The target was a lipoprotein SmpA/OmlA domain-containing protein from Cytophagales, possibly a single domain of it, and the binder was a 64-residue minibinder.

Target sequence: MRFISKISFCLLLLASSCTPPSSIGGLDLEIWRGDRGACKGQRAALEENLVSVKPGLLGKSSNEIGRLFGAPDIQQLGKRNLKTYIYFLESGPHCTDKKLVSQSKKAVFRFNAVSLLTEINIQQAMPE

Starting binder: QPPPDYFRFFYDENGRIISFEAQFSDELRNDPEFQRRFERELRRFRGREDREELLRFLLRLLDQ

Predicted structure:
Amino acid sequence: MRFISKISFCLLLLASSCTPPSSIGGLDLEIWRGDRGACKGQRAALEENLVSVKPGLLGKSSNEIGRLFGAPDIQQLGKRNLKTYIYFLESGPHCTDKKLVSQSKKAVFRFNAVSLLTEINIQQAMPE
Amino acid sequence: QPPPDYFRFFYDENGRIISFEAQFSDELRNDPEFQRRFERELRRFRGREDREELLRFLLRLLDQ
């Protein structure tokens, strides 16, 4: 096993993780990342921009989505490595109890078995 | 339709996992081999902070 991947890993980490992007399309990612759980009431205003940029997000890896949008508020992991990132769009009881899954509106990012984004849905229910 | 098997992870402001929730189908809940493996692995991690190994184990259980 050669050490080329170690050198590439260091270069990629320095280049890509030093400053996460401040925006994508018209979506302000700094406001998004700064409003975990939508508890400052700022993510709700970004919903239209998320819908607008959605086509350009499809096919991105879950790691890239995490770099752009930050850690999800909730991650669900199903069989065959099918994962879902859940970001609240509205404040709610989950803001005082972070383990609570409230009925507040959510952006639900679904990834396929190779961790590429296939779907973004706006919904109140948790994904099945 | 029975609910699917999943693990659900809740994150803090720093992107660290603060808790998780597990749901199993009746097939897995009633599988004594699976239950023994799951309990054994949970005991290994209850007094430890190595969540990466727990996540890897849970992924392997779900990928069957």
């Amino acid at each position: 096993m050669r050490f080329i991947s170690k050198i590439s890993f260091c270069l990629l980490l320095l280049a890509s993780s030093c400053t996460p992007p401040s925006s994508i399309g018209g979506l302000d990612l700094e406001i998004w990342r700064g409003d975990r759980g939508a508890c400052k009431g700022q993510r709700a205003a970004l919903e239209e921009n998320l819908v607008s940029v959605k086509p350009g997000l499809l096919g991105k890896s879950s790691n890239e989505i995490g770099r752009l949008f930050g850690a999800p508020d909730i991650q669900q992991l199903g069989k065959r490595n099918l994962k879902t990132y859940i970001y609240f769009l509205e404040s709610g009881p989950h803001c005082t109890d972070k383990k609570l899954v409230s009925q507040s509106k959510k952006a639900v990012f679904r990834f396929n078995a190779v961790s590429l984004l296939t779907e973004i849905n706006i919904q109140q229910a948790m994904p099945e | 339709q029975p609910p699917p098997d999943y693990f659900r992870f809740f994150y803090d402001e720093n992107g660290r996992i603060i808790s998780f929730e597990a749901q199993f189908s009746d097939e897995l809940r009633n599988d004594p081999e699976f239950q023994r493996r799951f309990e054994r692995e949970l005991r290994r991690f209850r007094g430890r902070e190595d969540r990466e190994e727990l996540l890897r184990f849970l992924l392997r259980l779900l990928d069957q």

The target site centred on strand residues Asp73 to Lys79 and Lys83, with surrounding loops that included Arg36, Asn81 and Lys98. All structures, and all verdicts on binding, came from computation rather than measurement. Each design was compared with the baseline, the best binder up to that point. Initially this was the starting binder, which could not be placed reliably on the target.

## Design 1: F10P + E13L

Evaluation of F10P + E13L predicted poorer binding. Neither this variant nor the baseline had a dependable pose, so contacts offered no explanation. Proline can disrupt a strand such as the binder's first, and leucine removed a loop charge, but the two effects were not separated.

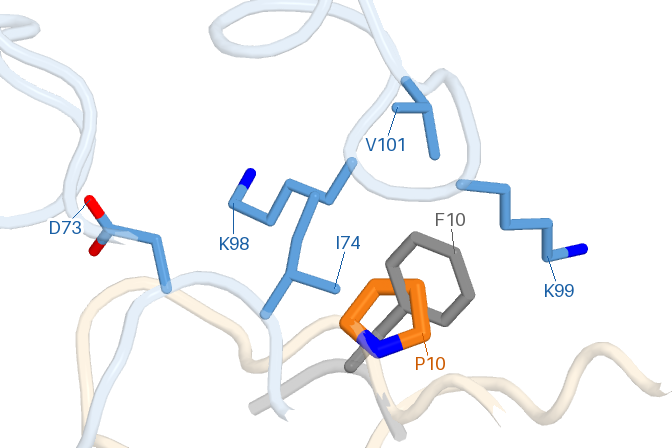
F10P near target Ile74, Lys99 and Val101, with the old side chain in gray, the new one in orange and target residues in blue. Only one of the repeated predictions is pictured each time, with dashes for its possible hydrogen bonds; some don't hold up in repeat predictions, and the text doesn't count them.

## Design 2: R8K

Introducing R8K gave looser predicted binding. The swap kept a positive charge on the binder's first strand, but with no settled pose the cause of the loss was unclear.

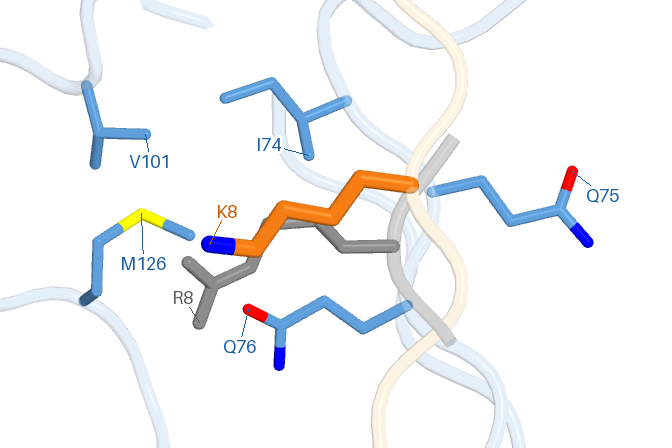
R8K near target Ile74, Gln76 and Met126.

## Design 3: Y11R + R37E

The Y11R + R37E variant looked neither better nor worse than the baseline in the predictions and was not kept. It added a charge to the binder's first strand and reversed one in its second helix, leaving placement uncertain.

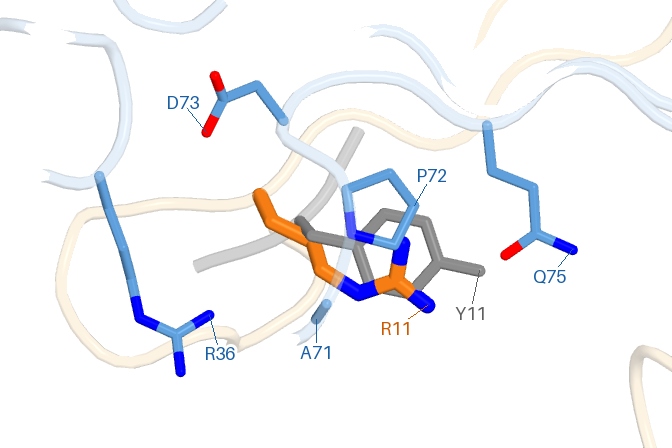
Y11R near target Ala71, Asp73 and Gln75.

## Design 4: D12Q

Calculations on D12Q suggested poorer binding. Glutamine removed a negative charge from the binder's first strand, but there were no trustworthy contacts to interpret.

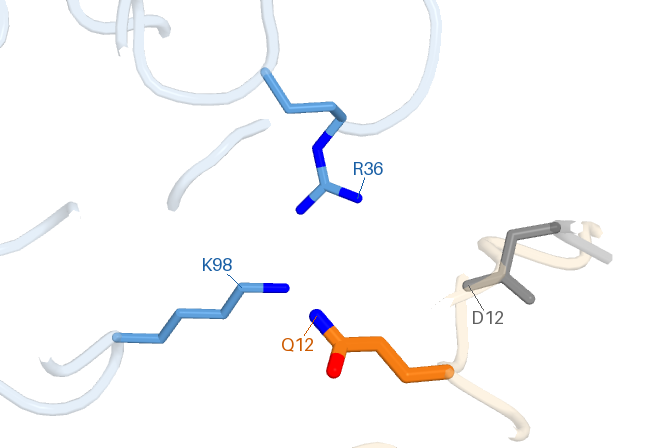
D12Q near target Arg36 and Lys98, with the old binder laid onto the new pose.

## Design 5: Y6F + E13D

With Y6F + E13D, predicted binding tightened, and the pair became the baseline. A reliable pose emerged, in which binder Phe6, on the first strand, brushed target Gln76, Leu77 and Gly78. In the binder's loop, Asp13 formed a salt bridge with target Lys98. That charge pairing plausibly helped, although neither swap was tested alone.

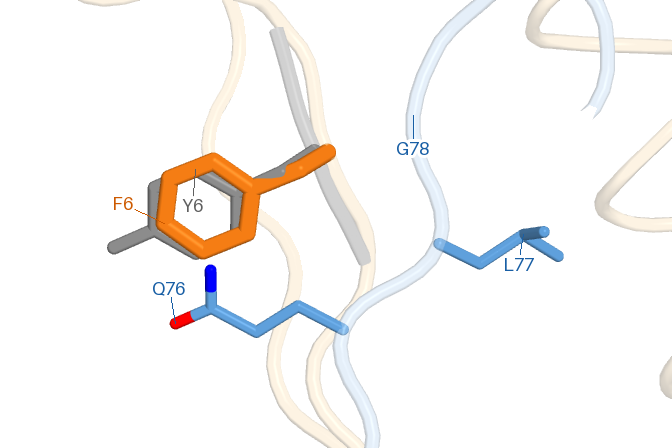
Y6F near target Gln76, Leu77 and Gly78.

## Design 6: R8K + D12R

The modelled R8K + D12R variant looked like a far worse binder and could no longer be placed reliably. Binder Arg8 had rested against target Ile74, Gln76 and Met126 and hydrogen-bonded to Gln76, while binder Asp12 had made a backbone hydrogen bond to target Arg36. Lysine may have replaced arginine's broad tip poorly, and Arg12 may have repelled Arg36. Changes at each position had also been unfavorable earlier.

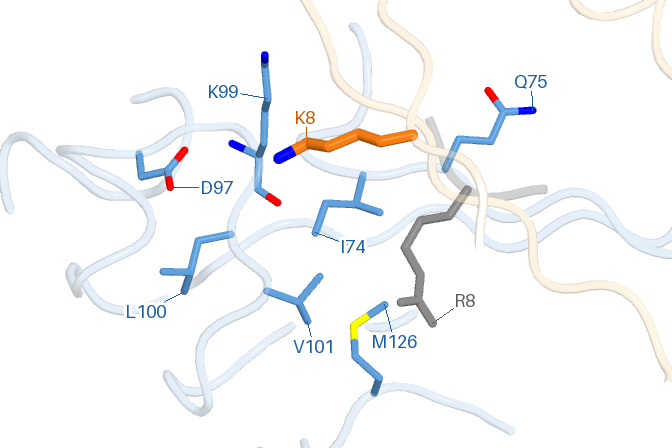
R8K near target Ile74, Val101 and Met126, with the variant laid onto the earlier design's pose.

## Design 7: Y11W

Evaluation of Y11W predicted poorer binding. Binder Tyr11 had lain against target Ala71, Pro72, Asp73 and Gln75, pairing its backbone with that of Asp73 and hydrogen-bonding to Gln75. With tryptophan the pose became uncertain, perhaps because its double ring was too bulky beside the paired strands.

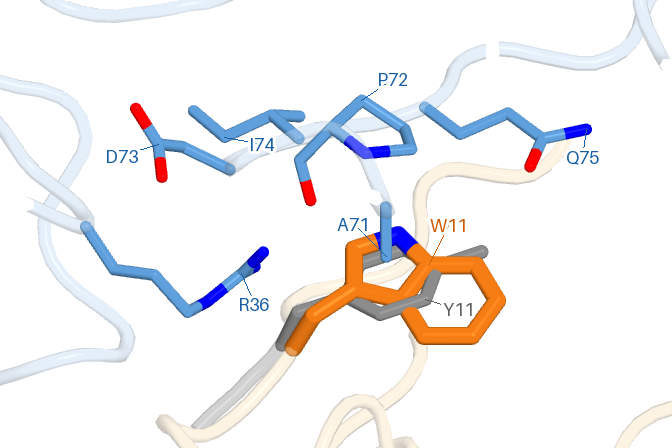
Y11W near target Ala71, Pro72, Asp73 and Gln75.

## Design 8: Y11M

Introducing Y11M left predicted binding about steady, and the baseline was retained. Binder Met11 kept the backbone pairing with target Asp73 and touched Pro72 and Gln75, but lost the hydrogen bond to Gln75 and the packing against Ala71 and Asp73. Binder Phe9 also drew away from target Leu77. An aromatic ring thus appeared dispensable at position 11.

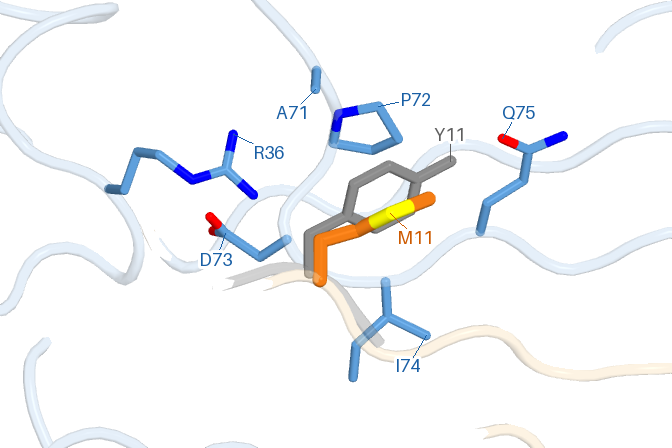
Y11M near target Pro72, Asp73 and Gln75.

## Design 9: L59Q

The L59Q variant looked like a better binder in the model and was carried forward. On the binder's third helix, Gln59 preserved leucine's contacts with target Leu77 and Asn81 and added a hydrogen bond to the backbone of target Gly78. Binder Arg8 also reached target Val101. A polar tip apparently suited this spot, where exposed backbone bordered a hydrophobic side chain.

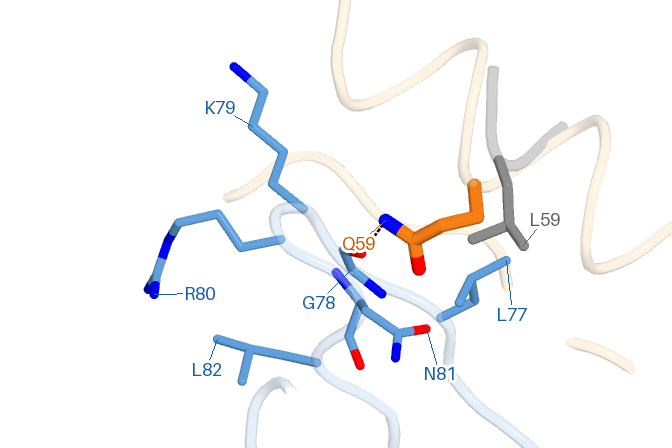
L59Q near target Leu77, Gly78 and Asn81.

## Design 10: Y11R

Calculations on Y11R suggested better binding, making it the baseline. Binder Arg11 kept the backbone pairing with target Asp73, the hydrogen bond to Gln75 and contact with Ala71, while giving up tyrosine's other packing. A flexible hydrogen-bond donor may have fitted best here, and nearby Asp73 may have favored its charge, although no salt bridge appeared.

Elsewhere, the backbone hydrogen bond to target Arg36 moved from binder Asp12 to Asp13. Binder Leu55 met target Leu77 and binder Gln59 hydrogen-bonded to target Asn81, while binder Arg8 and Phe9 lost packing against target Val101 and Gln75, respectively. The same swap had brought no gain in design 3, where it accompanied R37E in a binder without a settled pose.

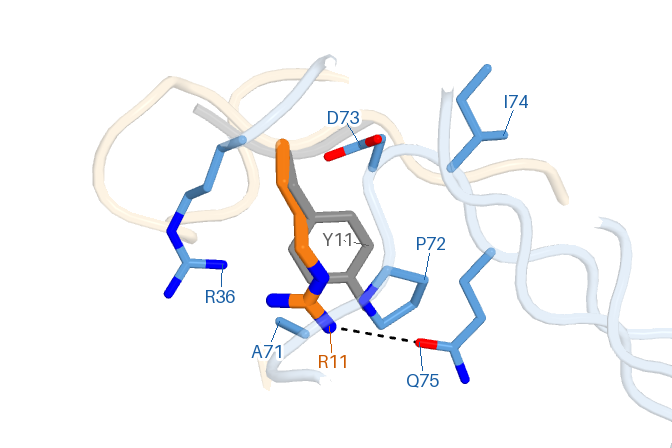
Y11R near target Ala71, Asp73 and Gln75.

## Design 11: D13N

With D13N, predicted binding loosened. Binder Asn13 retained the backbone hydrogen bond to target Arg36, but the salt bridge with target Lys98 became an ordinary hydrogen bond. Because the two side chains are similar in size, the missing charge was the likely cause.

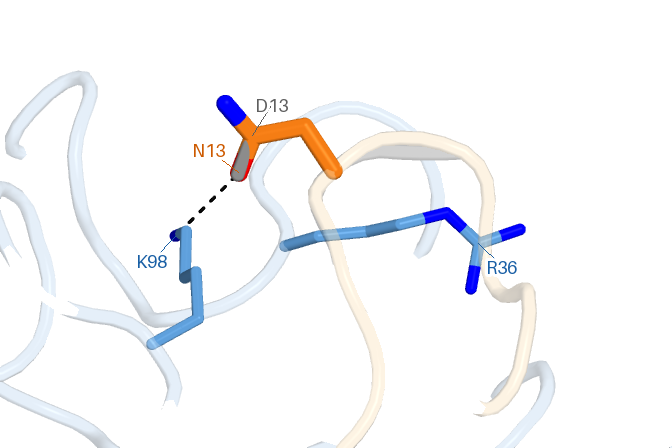
D13N near target Arg36 and Lys98.

## Design 12: F6Y + Q59D

The F6Y + Q59D variant was predicted to be a far worse binder, with no dependable pose. Binder Phe6 had only grazed target Leu77, whereas binder Gln59 had leaned on Leu77 and hydrogen-bonded to target Asn81. Aspartate may have been too short for that role, but the restored hydroxyl at position 6 could also have been responsible.

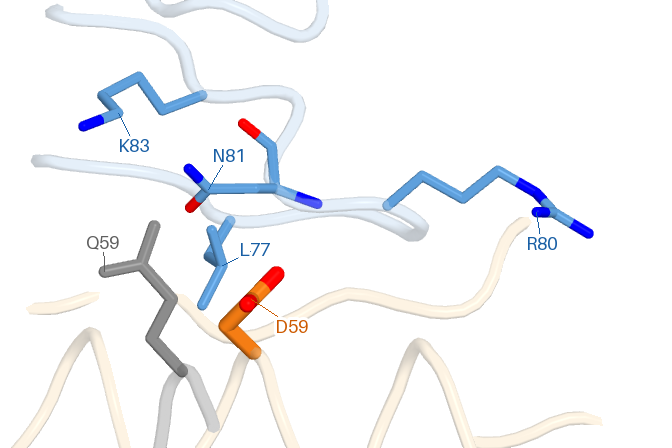
Q59D near target Leu77, Asn81 and Lys83.

## Design 13: F9L

Evaluation of F9L predicted much poorer binding. Like phenylalanine, binder Leu9 paired its backbone with target Gln75 and touched Leu77, and it added packing against Gln75, so local contacts did not explain the loss.

The binder's third helix, however, changed its grip. Its Gln59 exchanged contacts with target Leu77 and Asn81 for a hydrogen bond to the Gly78 backbone, its Asp63 lost a hydrogen bond to the Asn81 backbone, and its Leu58 met Leu77. The aromatic ring may have helped position that helix.

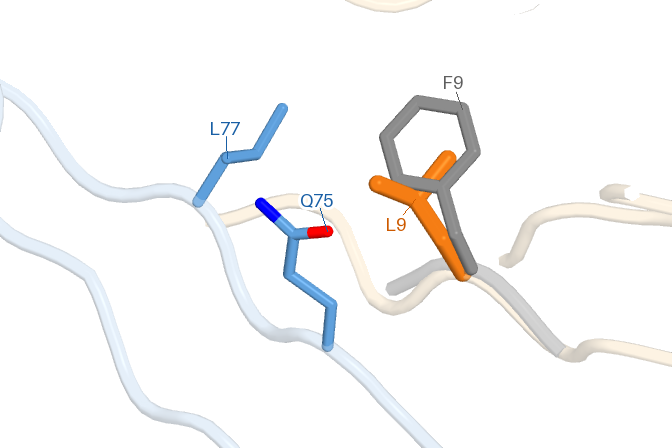
F9L near target Gln75 and Leu77.

## Design 14: L28R

Introducing L28R gave looser predicted binding. Leu28, on the binder's first helix, had lightly touched target Lys79, whereas arginine made no lasting contact. The salt bridge from binder Asp5 to Lys79 also disappeared, suggesting that the added positive charge had disturbed this lysine.

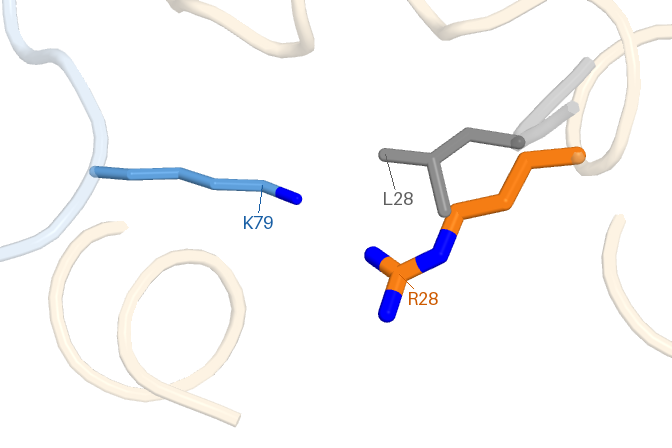
L28R near target Lys79.

## Design 15: D13S

The modelled D13S variant looked like a far worse binder, and its placement became uncertain. Short, neutral serine could not reproduce the salt bridge from binder Asp13 to target Lys98. Together with design 11, this suggested that both charge and reach mattered.

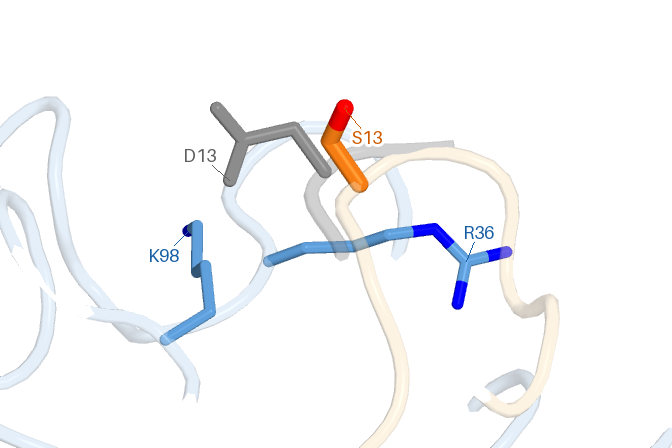
D13S near target Arg36 and Lys98.

## Design 16: F7D

Calculations on F7D suggested much poorer binding, and no reliable pose remained. Binder Phe7 had engaged the target only through backbone pairing with Leu77. Aspartate is a poor strand former, so it may have weakened that pairing or the binder's own fold.

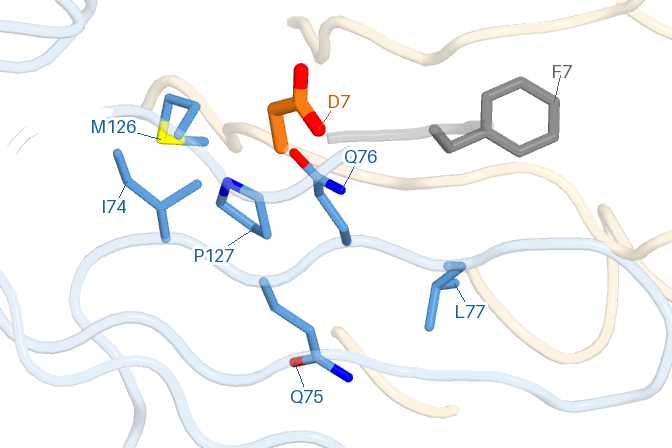
F7D near target Gln76 and Leu77, with the variant laid onto the earlier design's pose.

## Design 17: Q59E + D63N

With Q59E + D63N, predicted binding tightened, and both swaps were kept. Binder Glu59 stayed against target Leu77 and traded the hydrogen bond to Asn81 for a salt bridge with target Lys83. On the same helix, Asn63 retained aspartate's hydrogen bonds to the backbone of target Arg80 and Asn81, added one to the Gly78 backbone, and settled against Lys79 and Asn81. An amide, which both donates and accepts hydrogen bonds, plausibly suited this turn, but the two contributions were not separated.

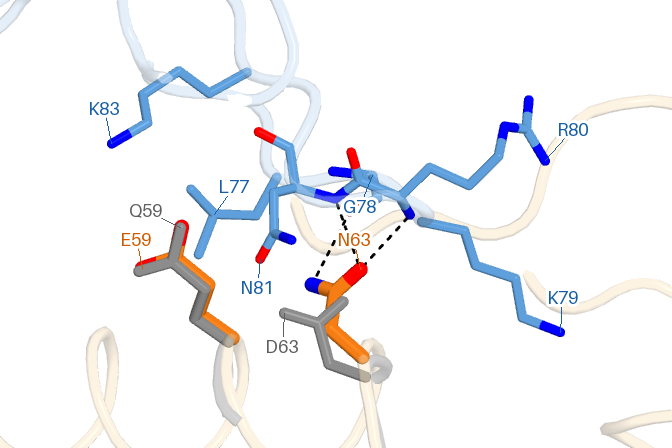
Q59E + D63N near target Leu77, Gly78, Arg80, Asn81 and Lys83.

## Final design and target preferences

Design 17 was the best overall, differing from the start by Y6F + Y11R + E13D + L59E + D63N. It was predicted to bind far better than the starting binder, with a confidently modelled interface.

Final binder: QPPPDFFRFFRDDNGRIISFEAQFSDELRNDPEFQRRFERELRRFRGREDREELLRFLERLLNQ

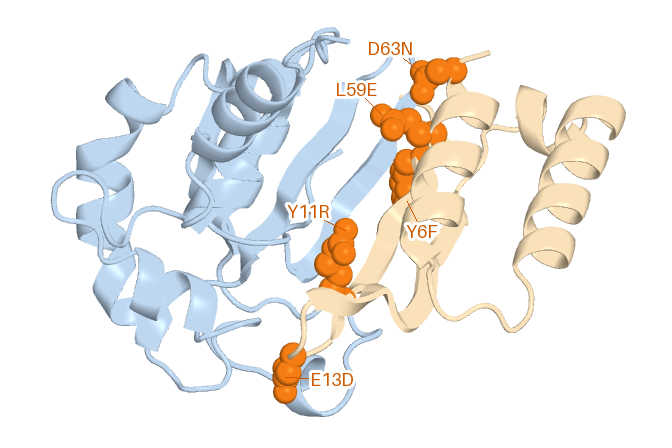
The whole final complex, with the target in pale blue, the binder in pale orange and side chains that differ from the start as orange spheres.

The predictions favored a binder strand whose positions 7, 9 and 11 paired backbones with target Leu77, Gln75 and Asp73. Phenylalanine was preferred at 7 and 9, and flexible, hydrogen-bonding arginine at 11. Binder Phe6 and Arg8 contacted target Gln76, while Arg8 and Phe10 covered target Ile74.

Around this strand, the favored design placed acids against target lysines: Asp5 at Lys79, Asp13 at Lys98 and Glu59 at Lys83. On the binder's third helix, Leu55 and Leu62 supplied hydrophobic packing, position 59 suited a long side chain with a polar tip, and Asn63 hydrogen-bonded to the target's backbone.

The predictions argued against aspartate at binder position 7, lysine at 8, leucine at 9, bulky tryptophan at 11, glutamine at 12, neutral replacements for Asp13, and arginine at 28 beside target Lys79.